The target was a 2Fe-2S iron-sulfur cluster binding domain-containing protein from Gloeobacterales.

Target sequence: MTTYTIQLVLPAGTKEIQCESDEYILDAALKNRIKLPYSCKAGVCGTCTAHLEKGTVNQDEQEILDEDEIASGSVQLCVAYPTDNCVIRSHARV

Starting antibody Fv, with heavy (HC) and light (LC) chains each numbered sequentially: VH: EVQLVESGGGLVQPGGSLRLSCAASGFTLSDYFMHWVRQAPGKGLEWVASILAYVGYTSYADSVKGRFTISADTSKNTAYLQMNSLRAEDTAVYYCARAEFYFSSGVWTESLAYWGQGTLVTVSS VL: DIQMTQSPSSLSASVGDRVTITCRASQSIIDYLAWYQQKPGKAPKLLIYSASSLQSGVPSRFSGSRSGTDFTLTISSLQPEDFATYYCQQTLDDDYTFGQGTKVEIK

In silico complex, binder last:
Amino acid sequence: MTTYTIQLVLPAGTKEIQCESDEYILDAALKNRIKLPYSCKAGVCGTCTAHLEKGTVNQDEQEILDEDEIASGSVQLCVAYPTDNCVIRSHARV
Amino acid sequence: EVQLVESGGGLVQPGGSLRLSCAASGFTLSDYFMHWVRQAPGKGLEWVASILAYVGYTSYADSVKGRFTISADTSKNTAYLQMNSLRAEDTAVYYCARAEFYFSSGVWTESLAYWGQGTLVTVSS
Amino acid sequence: DIQMTQSPSSLSASVGDRVTITCRASQSIIDYLAWYQQKPGKAPKLLIYSASSLQSGVPSRFSGSRSGTDFTLTISSLQPEDFATYYCQQTLDDDYTFGQGTKVEIK
């Protein structure tokens, strides 16, 4: 069990949370009262898509991103576990 | 079909308590941000409290902190608003609402897409 | 706290008129603004999300726009069924602040 630091770059500013290695990043953010978009929570609808600017995640459960999207930094926060400290941009796609 | 039905409103004396219920159908309540919004007679809308039961998220307006508690029972698909130490200024119609996230202009935003019919709470001697 | 100042508090207009309602945020809220319509004795109804996007089932005579912290709801040709009170709401932070409302009366 490892705790990672996640910097969330939000429209209103950057916030920092702690996320366990066995905890979805979406769930950790919501528990810390940081609202992030979601719908299905199963990696199939794309509502929870964010951009991983730094760090690494395990998102083996996601079903909608192709290899190029993942390589470009796309992450399905609802099914992503942190595997390192991360910087993640949410609420907007680039 | 998404439906929200509030109940539990009534007449109560100042300092009393009431528990409002918001029964949800057509969706799993614990997966969505649920809100209570109230409207005093002849006045505007005022947000009261929010819950996301999935993770235990709660939030309250300053005017009700320490007196009101929002909760949910996932087995009954129902949200609750426990109102204690009621005051005359708490007199209002109380609405339950379900939020939706919308994508527009490169951002995701939250709006209250579904509303119940409201339940009237009157706090009077 | 983000405050929403809505104007006018009321207005009277004739069927067919163009009606404009404004809402000002006390700080930037980007496009985190919704507009609601409420008829007497009824729950509010979502009209506009994300400042300018029309909710499904809402007539195209309704539109929303943003200029900085100023937001506008426009009814291009007022209809008798548009008699209602209109509210803006910021949704950027956890306080979900509503404007005070604008009552639209049909002459």

All structures and binding effects described here were predicted by a model, and none was measured at the bench.

Isoleucine in place of LC Tyr32, in CDR-L1, was predicted to be neutral. The tyrosine had rested against target Pro11 and His91, while isoleucine found no consistent partner. That suggested the ring's contacts were contributing little. The starting design remained the baseline.

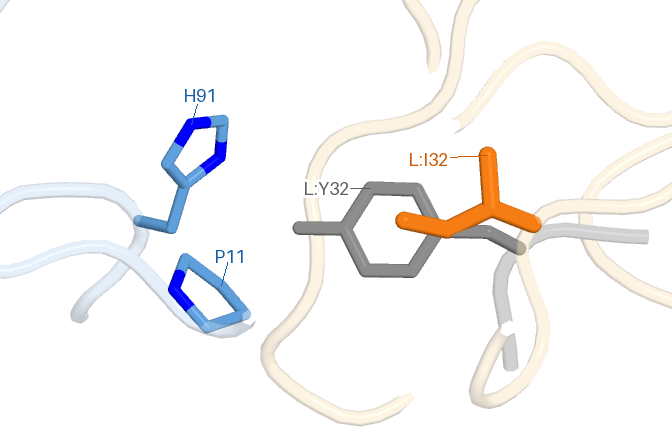
Isoleucine (orange) in place of LC Tyr32 (gray), with target Pro11 and His91 in blue. Only one of the repeated predictions is pictured each time, with dashes for its possible hydrogen bonds; the text follows the consensus of the predictions, so the two can differ.

Threonine in place of HC Phe33 (CDR-H1), together with lysine in place of HC Tyr54 (CDR-H2), was predicted to destabilize the complex severely. The phenylalanine had lain against target Leu30, Lys35 and Tyr38, and the tyrosine had hydrogen-bonded to target Asp27 and touched Lys41. The variant could not be modelled reliably, so its contacts were unknown. Losing two aromatic surfaces was a plausible cause, but neither swap could be blamed individually, and both were dropped.

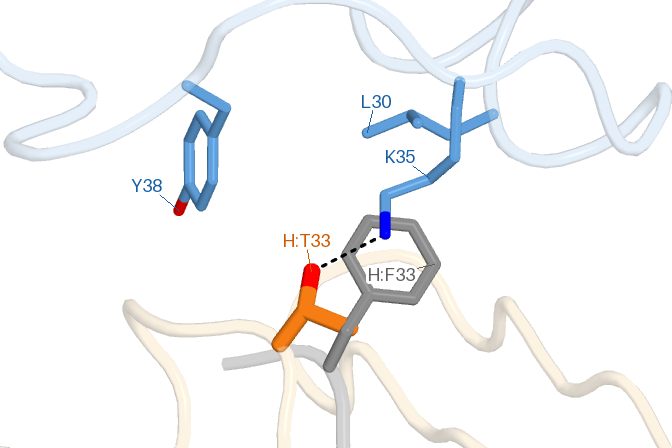
Threonine in place of HC Phe33, with target Leu30, Lys35 and Tyr38.

In CDR-H3, threonine in place of HC Val107 was predicted to be harmless. Valine had only grazed target His91, and the similarly sized threonine grazed His91 and Pro11. Added polarity apparently mattered little at the rim of the interface, and the baseline stood.

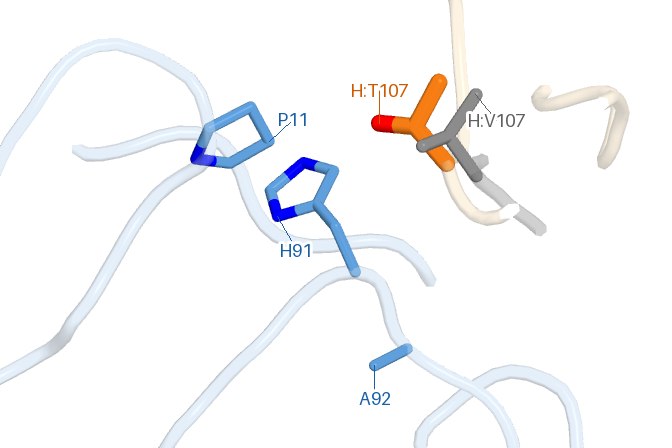
Threonine in place of HC Val107, with target Pro11, His91 and Ala92.

A variant with arginine in place of HC Val55, in CDR-H2, was expected to be neither a stronger nor a weaker binder. Valine had sat against the target helix carrying Asp27, Leu30 and Lys31. Arginine left Lys31, reached Leu26, formed a salt bridge with Asp27 and hydrogen-bonded to the target's Cys78 backbone. Among other shifts, HC His35 gained a hydrogen bond to target Lys35, while HC Asp31 lost its bonds to target Tyr38 and Lys41. The gains and losses may have cancelled, and valine stayed.

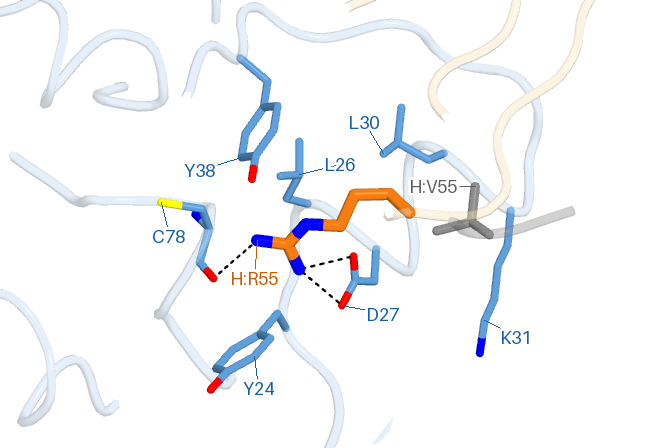
Arginine in place of HC Val55, with target residues including Leu26, Asp27, Leu30, Lys31 and Cys78.

Combining asparagine in place of HC Asp31 (CDR-H1) with arginine in place of LC Tyr32 was predicted to weaken binding. The aspartate had made a salt bridge with target Lys41 and a backbone hydrogen bond to Tyr38, while the tyrosine had met target Pro11 and His91. No trustworthy arrangement emerged for the variant. Both swaps made the antibody more positive, perhaps a poor match for a site rich in lysine and arginine. Neither was kept.

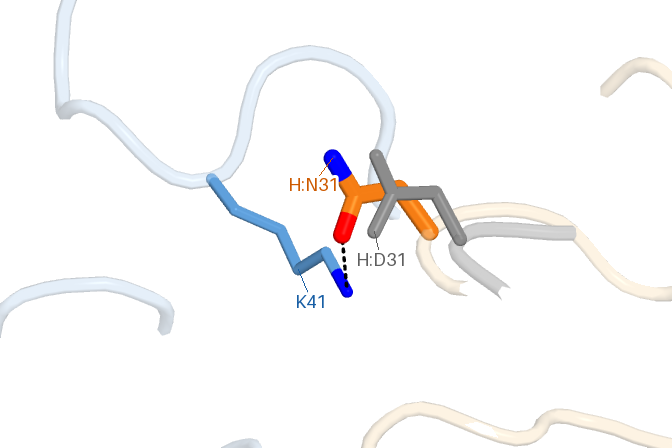
Asparagine in place of HC Asp31, with target Lys41.

Isoleucine in place of HC Phe103, in CDR-H3, was predicted to be neutral. The ring had just brushed target Arg93, and the branched side chain settled more firmly against it. Closer contact brought no computed advantage, so the baseline was unchanged.

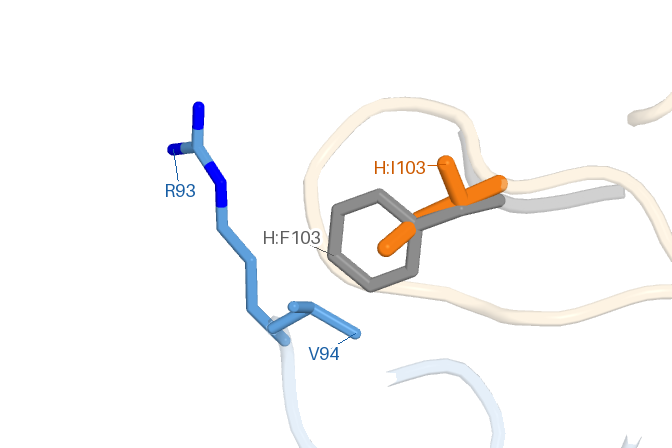
Isoleucine in place of HC Phe103, with target Arg93 and Val94.

Tryptophan in place of HC Phe101, also in CDR-H3, was predicted to stabilize the complex. Phenylalanine had covered Leu36, Pro37 and Tyr38 in a target loop. Tryptophan kept the first two, gave up Tyr38 and added target Lys35 and His91. Its larger ring system probably helped by spanning two target loops, offering a flat face to proline and to the hydrocarbon stem of lysine. This variant became the baseline.

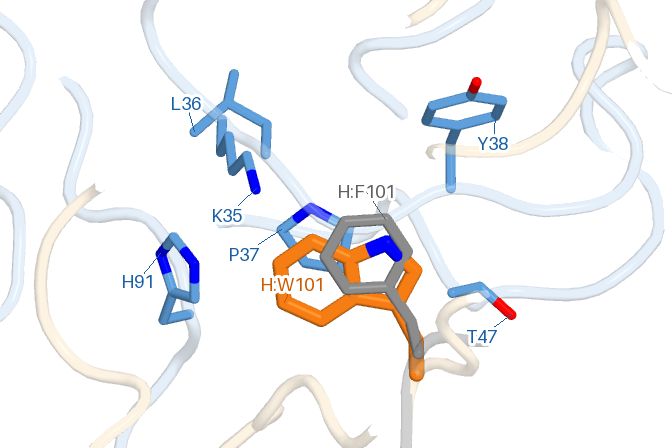
Tryptophan in place of HC Phe101, with target Lys35, Leu36, Pro37, Tyr38, Thr47 and His91.

With aspartate in place of HC Leu52, in CDR-H2, the antibody was expected to be a stronger binder. Leucine had made nonpolar contact with target Leu30 and Tyr38. Aspartate let go of Leu30 but stayed against Tyr38 and hydrogen-bonded to it, as suits a carboxylate near a tyrosine hydroxyl. HC Phe33 and HC Tyr54 also picked up contact with that ring. HC Ser30 gained a backbone hydrogen bond to target Lys41, although HC Asp31 and HC Thr58 lost theirs to target Tyr38 and Arg33 in this model. A better fit around Tyr38 seemed the likeliest explanation, and the swap joined HC Trp101 in the baseline.

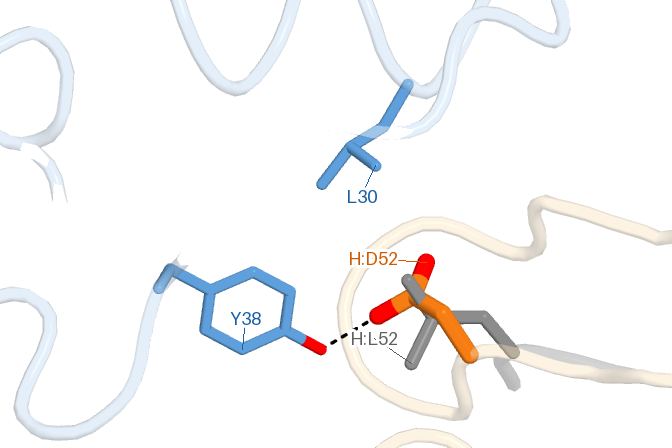
Aspartate in place of HC Leu52, with target Leu30 and Tyr38.

Isoleucine in place of HC Val107 was predicted to leave binding much as it was. Like valine, it only skimmed target His91. Slightly more bulk seemed to matter as little here as polarity had, and valine was retained.

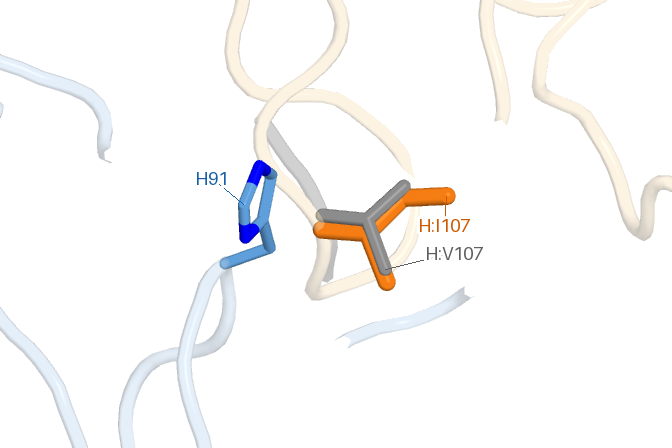
Isoleucine in place of HC Val107, with target His91.

Arginine in place of HC Tyr57, in CDR-H2, was predicted to be deleterious. Tyrosine had stretched across target Leu30, Arg33, Ile34 and Lys35. Arginine contacted only Arg33, hydrogen-bonding to its backbone but bringing two positive charges together. HC Phe33 and HC Val55 also lost contacts with the target helix. Repulsion and poorer packing probably outweighed the new bond, and the swap was discarded.

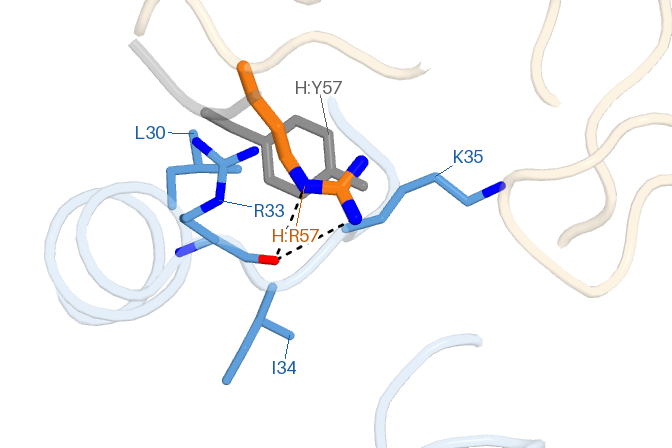
Arginine in place of HC Tyr57, with target Leu30, Arg33, Ile34 and Lys35.

Tyrosine in place of HC Phe103, paired with tryptophan in place of LC Tyr96 (CDR-L3), was predicted to be beneficial. The new HC tyrosine leaned on target Arg93, as phenylalanine did in the current baseline. The LC swap traded a hydrogen bond to target Lys35 for a glancing touch. These contacts did not explain the gain, and neither swap was tested alone. Both were carried forward.

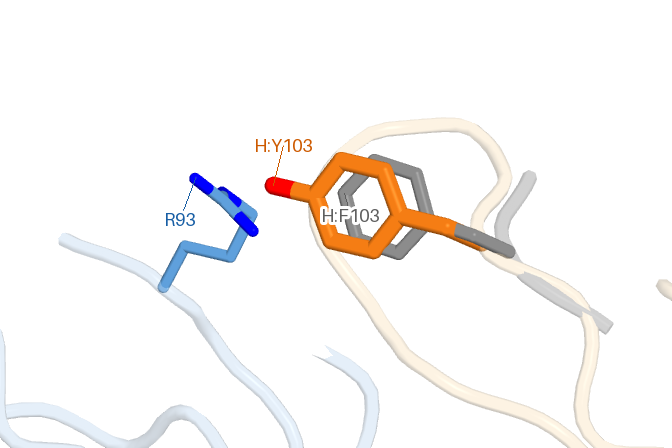
Tyrosine in place of HC Phe103, with target Arg93.

Leucine in place of HC Ala113, near the end of CDR-H3, was predicted to be harmless. Neither residue engaged the target consistently, which probably explained the indifference. The baseline kept alanine.

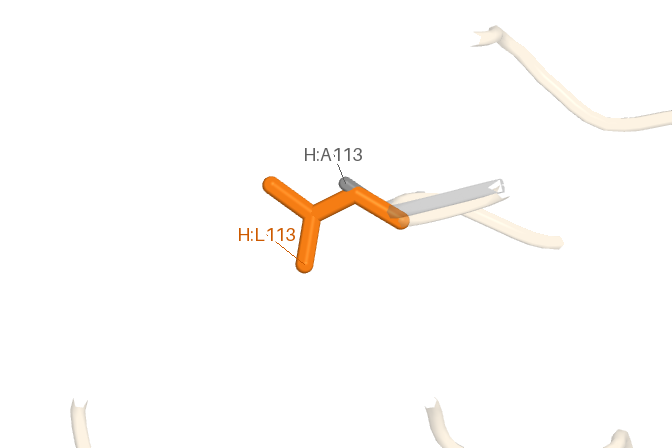
Leucine in place of HC Ala113, with no target residue near enough to show.

In CDR-L1, leucine in place of LC Ile30 was predicted to be neutral. Isoleucine's faint contact with target Pro11 disappeared, apparently too marginal to be missed. The swap was not adopted.

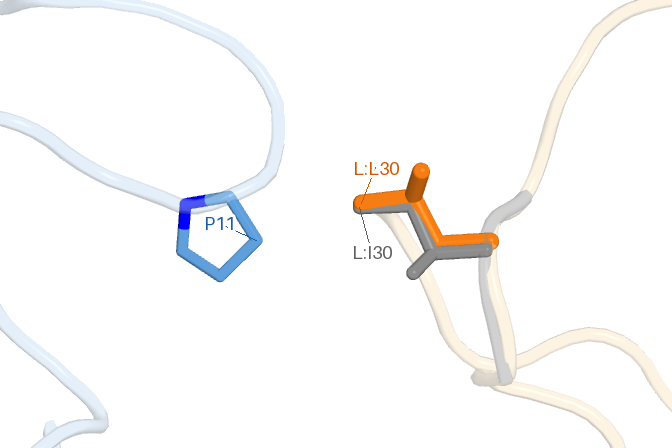
Leucine in place of LC Ile30, with target Pro11.

Serine in place of HC Asp31 was predicted neither to strengthen nor to weaken binding. A hydrogen bond to target Lys41 replaced the salt bridge, so the charge looked dispensable in this background. That cast doubt on charge loss alone as the explanation for the earlier asparagine-containing pair. Aspartate stayed.

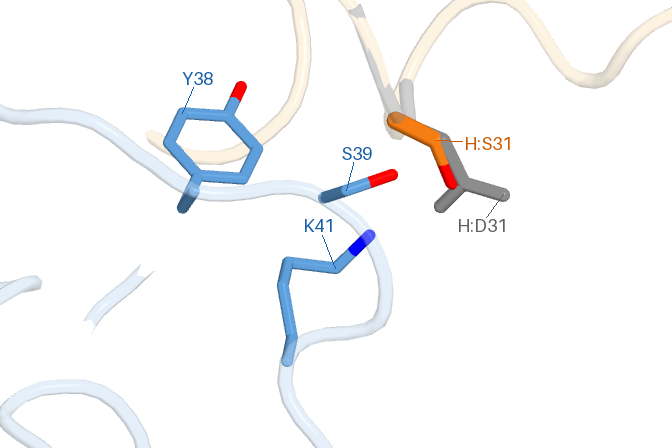
Serine in place of HC Asp31, with target Tyr38, Ser39 and Lys41.

Leucine in place of HC Phe33 was predicted to be very harmful. Phenylalanine had joined target Leu30, Lys35 and Tyr38, whereas leucine reached only Lys35. A new salt bridge from LC Asp94 to that lysine did not compensate. Since leucine is also hydrophobic, the ring's size and shape probably mattered, consistent with the earlier variant carrying threonine here. Phenylalanine was retained.

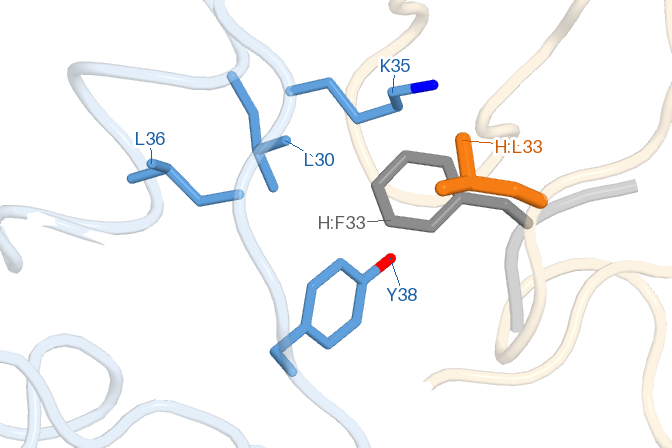
Leucine in place of HC Phe33, with target Leu30, Lys35, Leu36 and Tyr38.

The best design overall was: VH: EVQLVESGGGLVQPGGSLRLSCAASGFTLSDYFMHWVRQAPGKGLEWVASIDAYVGYTSYADSVKGRFTISADTSKNTAYLQMNSLRAEDTAVYYCARAEWYYSSGVWTESLAYWGQGTLVTVSS VL: DIQMTQSPSSLSASVGDRVTITCRASQSIIDYLAWYQQKPGKAPKLLIYSASSLQSGVPSRFSGSRSGTDFTLTISSLQPEDFATYYCQQTLDDDWTFGQGTKVEIK

It carried HC Asp52, HC Trp101, HC Tyr103 and LC Trp96, and was expected to be a much stronger binder than the starting antibody, with moderate confidence in the modelled interface.

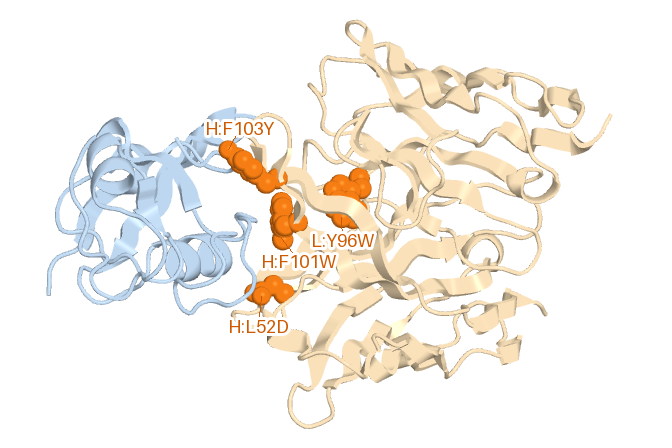
The final complex, with the target pale blue, the antibody pale orange and the changed side chains as orange spheres.

Against this target, the predictions favored an interface carried mainly by HC aromatics. HC Phe33 spanned target Leu30, Lys35 and Tyr38, HC Tyr57 lay along target Arg33 to Lys35, and HC Trp101 linked the target's Pro37 and His91 loops. They also favored a hydrogen-bond acceptor for target Tyr38, supplied by HC Asp52, and the HC Tyr103 and LC Trp96 combination. HC Tyr54 bonded to target Asp27, HC Trp108 to the His91 backbone and HC Glu110 to Lys35, though their individual importance went untested.

Single swaps at peripheral sites such as HC Val107 and LC Ile30 offered little. The predictions argued against shrinking HC Phe33, putting positive charge at HC position 57 beside target Arg33, and counting on a new polar bond to repay lost aromatic packing at those two positions.